Scientist: The surface this nanobody covers spans helices, strands and loops of a bacterial nuclear transport factor 2 family protein, mixing aromatic and charged side chains.

The target sequence is MRTLIVFLFILFTIIQNSFAQNNAGIERAALDYIEGFYEGDTTKIKRSIHPDLSKFGYGRDKKTKKYKKGNSMSYDKAIDFAREVANNPKWAAPKDAVKKIEILDVQDKIACVKLTLYWGIDYLLMTKNDNKWMITKVLWQSVD

The starting binder is EVQLVESGGGLVQAGGSLRLSCVASGINVVDQLLAWYRQPPGNERDWVATIYFKKIGYADSVKGRFTVSRDNAKNTLYLQMNSLEPEDTATYYCWDFFNKIWGQGTLVTVSS

The two are predicted to dock like this:
């Protein structure tokens, strides 16, 4: 009885630690993505975004409420954008810009995350390789 | 091929208003980092305004008088210029920071 209870407690603790490590890695990569674009940090972009990045979305017109497809962004374009912001700090995100991260689902090798950012909503699809979470797909829409 | 085409320049009296347009092709203005610059006669190009999503910035000399906006359906960037002064006389350009592309410019002349 005591030996089985101790084993179950140890197993529960191991499961909780593994779950916490995955969520922390996902949040760090999501924060690197946000901070990389907000502040113009190419190092944070390179370590959070997978080279095979596919990113596009939809911008909403405030008056008509109609959406128009935005520009596609590859890995190289994401780095170029961050570099441009770094070289022009007055174009960085506002100091109080929202950085909300909501993990929607986590599997062994993939995850889905919702970000609320100053331009709108980003849905991220992430992969895990060598204990490192990286963003492979981004679908976004602007909000009013 | 990315192109930016400015229009709406002209002669206006001091205190007047003018709206400039920049029609874009090859990009979508909805999510591009875009700006207005101006070049007074015999001078370098000066930054006027920048827009990226909800982030908008203005040069101190135009703040409160000029408003940048965009129409996503028409793929057009606007500069509304109010309370114009002779010092606002310049060729006005739109600029795409990402693609490093200028428009051809539109001349604004503000007379006394």

Colleague: Numbering is sequential along each chain, not by an antibody scheme. All structures, and all verdicts on whether a change helps binding, are computed rather than measured.

Scientist: With the starting binder as the reference, what does D31P + T50Q + F53Y + F97V do?

Colleague: It ranks far worse, with no reliable pose. In the reference, D31 in CDR1 hydrogen-bonds to target N71, which proline's side chain cannot do. T50 and F97 touch target W91, and F53 meets target W119 and W140, so several contacts are at risk together.

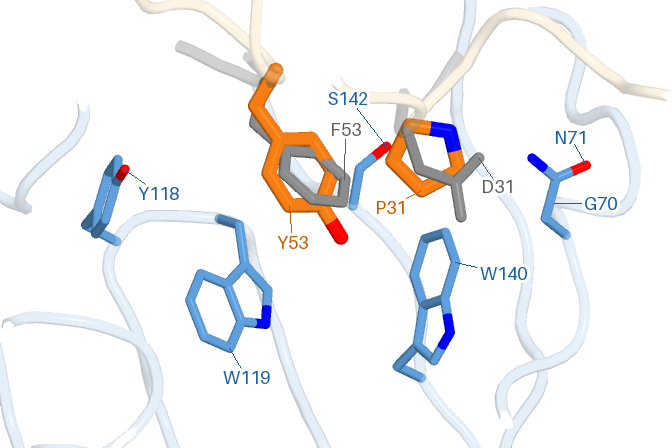
D31P and F53Y near target N71, W119 and W140, with old side chains gray, new ones orange and target residues blue. In every panel, a dashed line is a polar contact in that particular model; the description keeps to bonds found in a majority of the models.

Scientist: And I27P + V30T + D31S + F98R?

Colleague: Computed binding goes down sharply, and the pose is uncertain. Serine may be too short to replace D31, while arginine puts a positive charge where F98 lies against target K77.

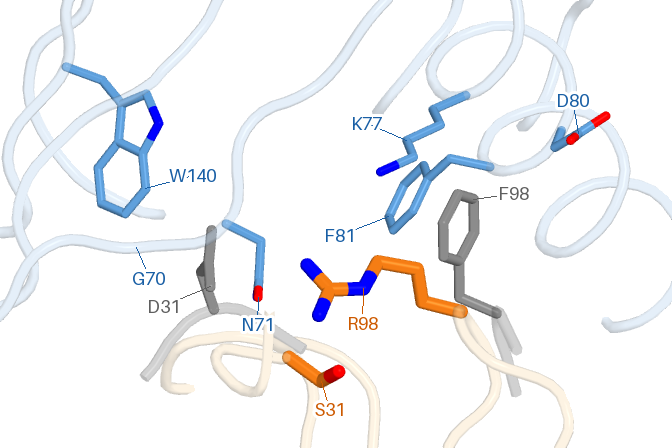
F98R and D31S laid onto the earlier pose, near target K77 and N71.

Scientist: What about K54N + K55M + G57K, in CDR2?

Colleague: That ranks better and becomes the reference. N54 hydrogen-bonds to the backbone of target Y118, a residue K54 only grazed. M55 keeps nonpolar contact with target W91 and P94 but gives up lysine's backbone bonds. K57 picks up the bond to target A92, where glycine had no steady contact. The credit belongs to the set.

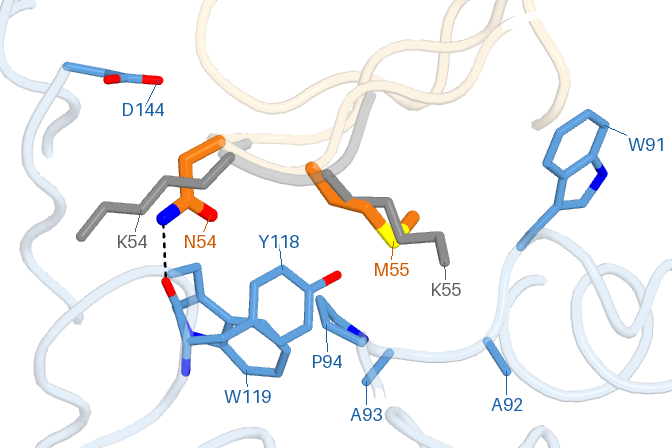
K55M and K54N beside target W91, P94 and Y118.

Scientist: How does I27H + D31Q + Y52E + N54I fare?

Colleague: Predicted affinity is much lower, without a trustworthy pose. Isoleucine cannot make N54's side-chain hydrogen bonds, glutamine removes D31's charge, and glutamate replaces a ring resting on target F81. Any of these could contribute.

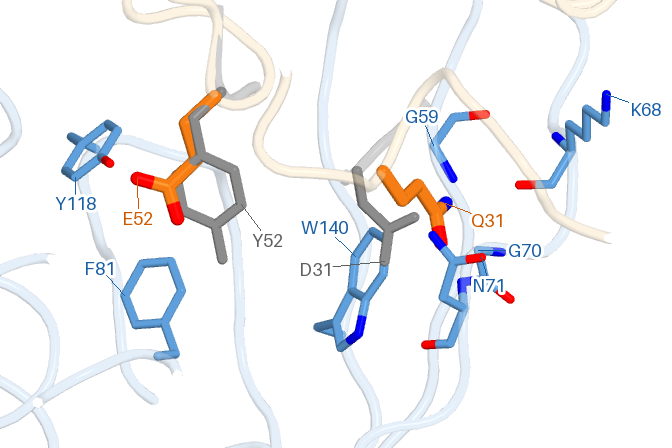
D31Q and Y52E laid onto the earlier pose, near target N71 and F81.

Scientist: And N28T + Y52I + K57R?

Colleague: It ranks about the same, so the reference stays. T28 loses hydrogen bonds to target K69 and N71, and D31 shifts its bonding from target N71 to R60. Meanwhile I52 trades target F81 for W91 and Y118, and R57 adds a bond to the target's K90 backbone. Gains and losses may cancel.

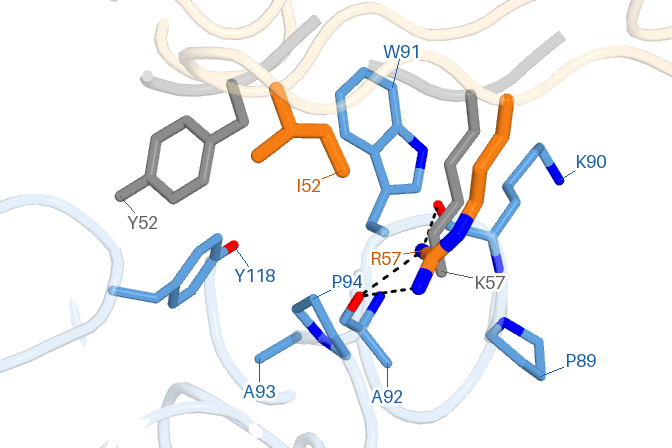
K57R and Y52I near target K90, W91, A92 and Y118.

Scientist: What happens with N54V + K57E + F97Y?

Colleague: Computed binding is essentially unchanged, and the mutant isn't kept. V54 and E57 still touch the target but lose their bonds to its Y118 and A92 backbones, while Y97 reaches target E84 as well as W91. Those bonds seem dispensable here, as does a positive charge at 57.

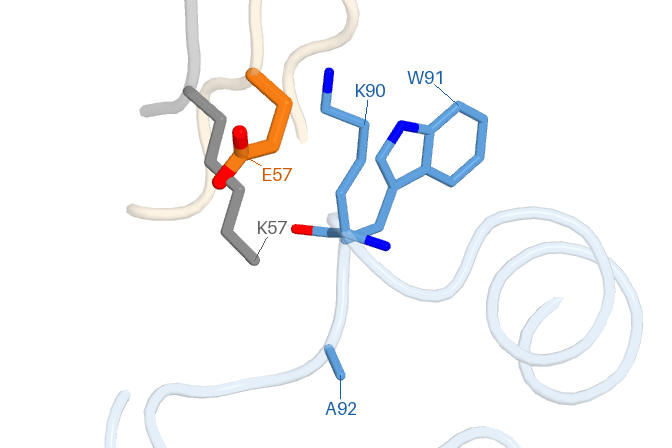
K57E beside target K90, W91 and A92.

Scientist: And D31H + Y52W + F53L?

Colleague: It comes out far behind in the prediction, with no dependable pose. Histidine replaces the carboxylate beside target N71, tryptophan adds bulk near target F81, and leucine removes the ring against target W119 and W140. Their effects can't be separated.

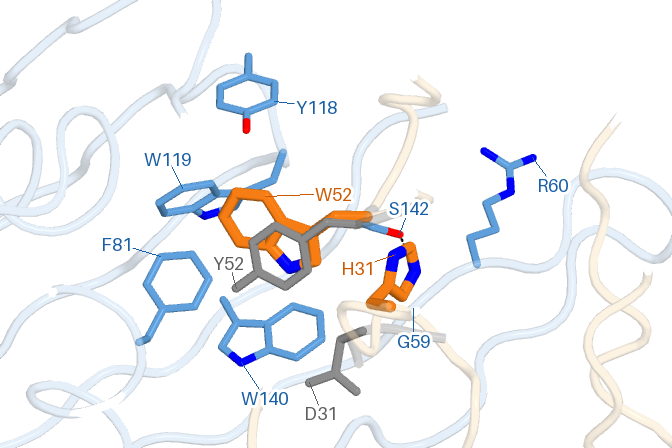
D31H and Y52W near target G59, R60, F81 and Y118.

Scientist: What does F98L do alone, in CDR3?

Colleague: The predicted effect is strongly positive, making this the reference. F98 touched target M73 and F81. L98 keeps F81, adds target D80, and hydrogen-bonds through its backbone to target K77. The smaller side chain probably sits better against that helix. The gain comes even though K57 loses its hold on target K90 and A92.

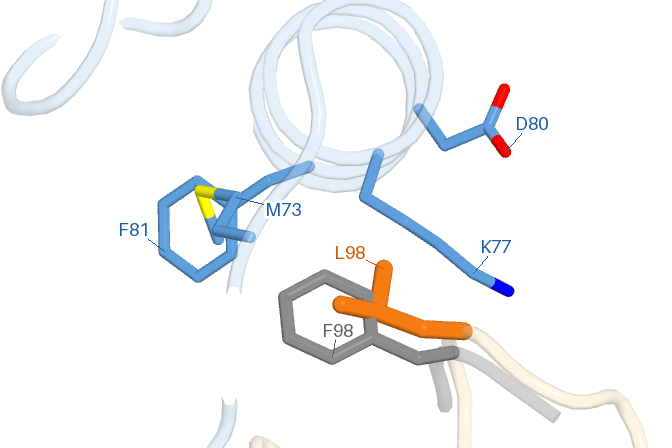
F98L among target M73, K77, D80 and F81.

Scientist: How about D31E + F97V + L98E?

Colleague: It ranks far worse, and no pose is convincing. E31 keeps the charge but lengthens the side chain, V97 offers less surface to target W91, and E98 brings a negative charge toward target D80, which could repel it.

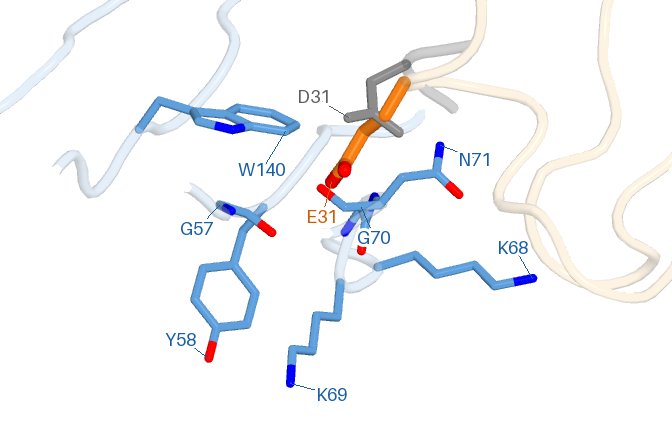
D31E laid onto the earlier pose, near target G70, N71 and W140.

Scientist: And Q32M + Y52F + K57N + L98F?

Colleague: Predicted affinity is far lower. F98 keeps target F81 but loses leucine's contacts with K77 and D80, consistent with the single change in reverse. M32 also forfeits a hydrogen bond to target N71, and N54 loses its bond to target Y118, so the reversal may not be the whole cause.

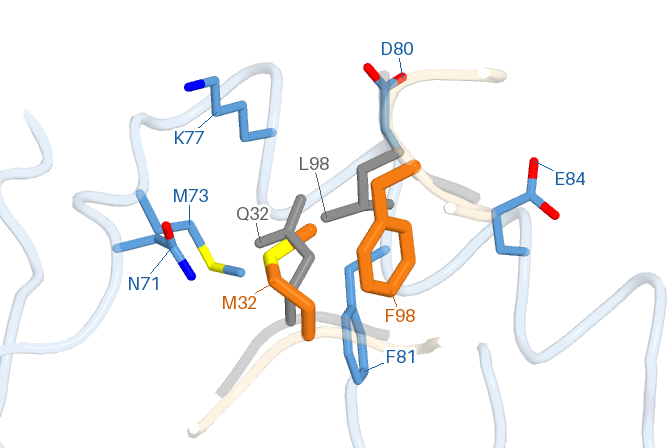
L98F and Q32M near target D80, F81 and N71.

Scientist: What about V30I + L33F + F97R?

Colleague: Computed binding drops steeply. I30 still meets target G59, F33 trades target E84 for V85 and W91, and R97 gains a salt bridge with E84. These reasonable-looking contacts don't explain the drop.

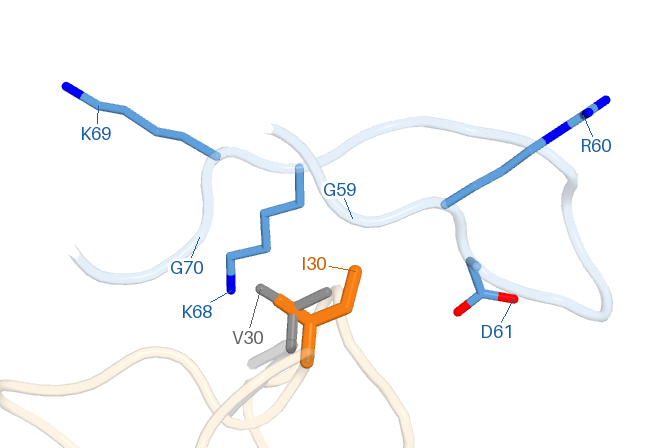
V30I near target G59, K68 and G70.

Scientist: And L33N + Y52R + F53H + F97M?

Colleague: This comes out ahead in the prediction and becomes the reference. Y52 simply rested on target F81. R52 keeps that contact and hydrogen-bonds to target Y118 and the backbones of F37, Y38 and W91, a role suited to its long, donor-rich side chain. Flexible M97 adds target F81 and V85, N33 lies against target F81 and W91, and H53 retains target W119 and W140. No change is isolated, though.

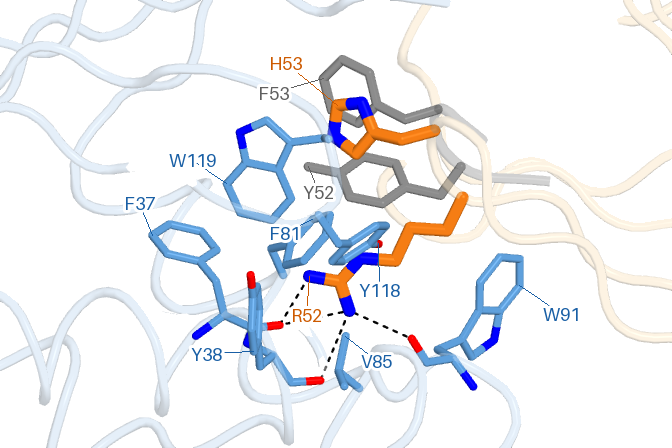
Y52R and F53H near target F37, Y38, F81, Y118 and W119.

Scientist: How does V30I + D31L + L34V + M55E do?

Colleague: The predicted effect is strongly negative. L31 has no steady contact where aspartate bonded to target N71, and N28 loses its hydrogen bonds too. E55 keeps only target P94 from methionine's largely nonpolar patch. I30's new contacts don't appear to compensate.

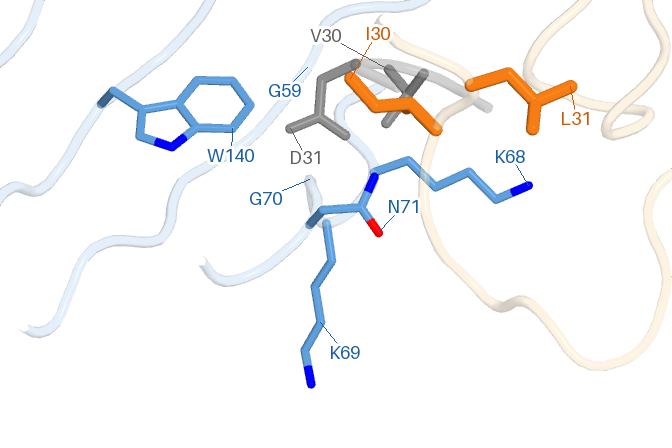
V30I and D31L near target K69, G70, N71 and W140.

Scientist: And N28Y + V30T + D31M + N54D?

Colleague: It ranks much worse. M31 makes no lasting contact, and both Y28 and Q32 lack the former bonds to target N71. D54 swaps target Y118 for a salt bridge with target K62. The binder seems to shift as CDR1's polar network comes apart.

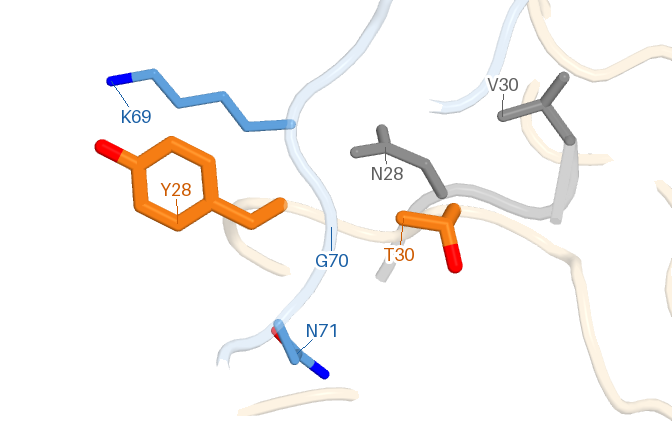
N28Y and V30T near target K69, G70 and N71, with the old binder laid onto the new pose.

Scientist: What about R52K + N54R + K57R?

Colleague: Predicted affinity falls a long way. K52 still bonds to the target's W91 backbone but loses F37, Y38 and Y118. R54 keeps its backbone bond and R57 gains more. Since R57 appeared earlier in a neutral mutant, losing R52's network is a plausible cause, though unproven.

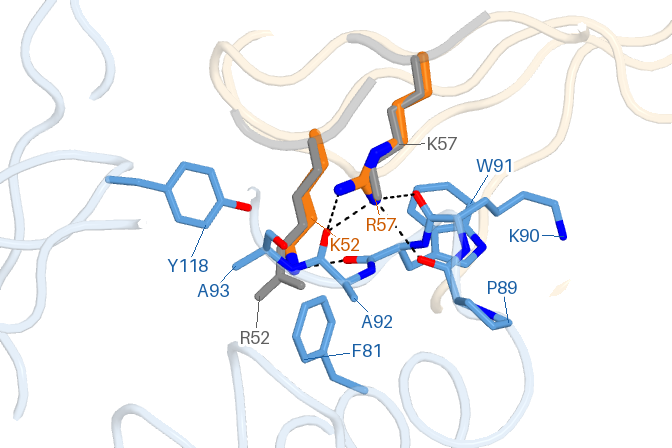
R52K and K57R near target F81, K90, W91 and Y118.

Scientist: Which design is best overall?

Colleague: The one carrying L33N + Y52R + F53H + K54N + K55M + G57K + F97M + F98L. It ranks far better than the start, with a confidently predicted interface.

Its sequence is EVQLVESGGGLVQAGGSLRLSCVASGINVVDQNLAWYRQPPGNERDWVATIRHNMIKYADSVKGRFTVSRDNAKNTLYLQMNSLEPEDTATYYCWDMLNKIWGQGTLVTVSS

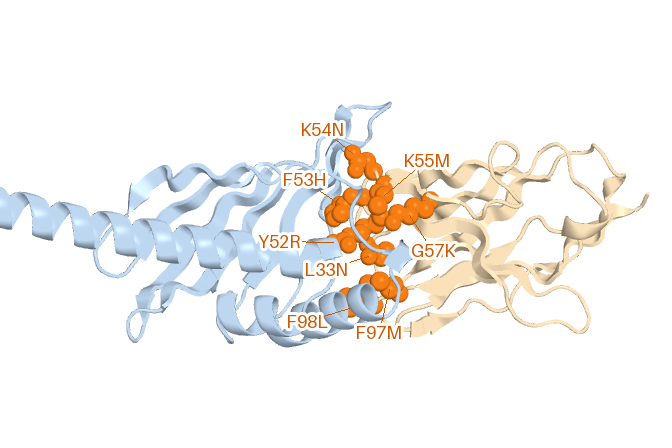
The whole final complex, with the target pale blue, the binder pale orange and side chains that differ from the start as orange spheres.

Scientist: So what does this target want from a binder?

Colleague: The predictions favor leucine over phenylalanine at binder position 98, against target D80 and F81, and that is the only change tested alone. They favor flexible nonpolar side chains at 55 and 97 around target W91, arginine at 52 donating hydrogen bonds to the target backbone, and a ring at 53 against target W119 and W140. Binder positions 54 and 57 look more tolerant.

In CDR1, they favor keeping polar N28, D31 and Q32 facing target N71. Every mutant replacing D31 ranks far worse, although each has other changes and one neutral mutant loses D31's bonds to N71. Avoid replacing that aspartate, be wary of charges at 98 or lysine at 52, and don't assume that an added salt bridge raises predicted affinity.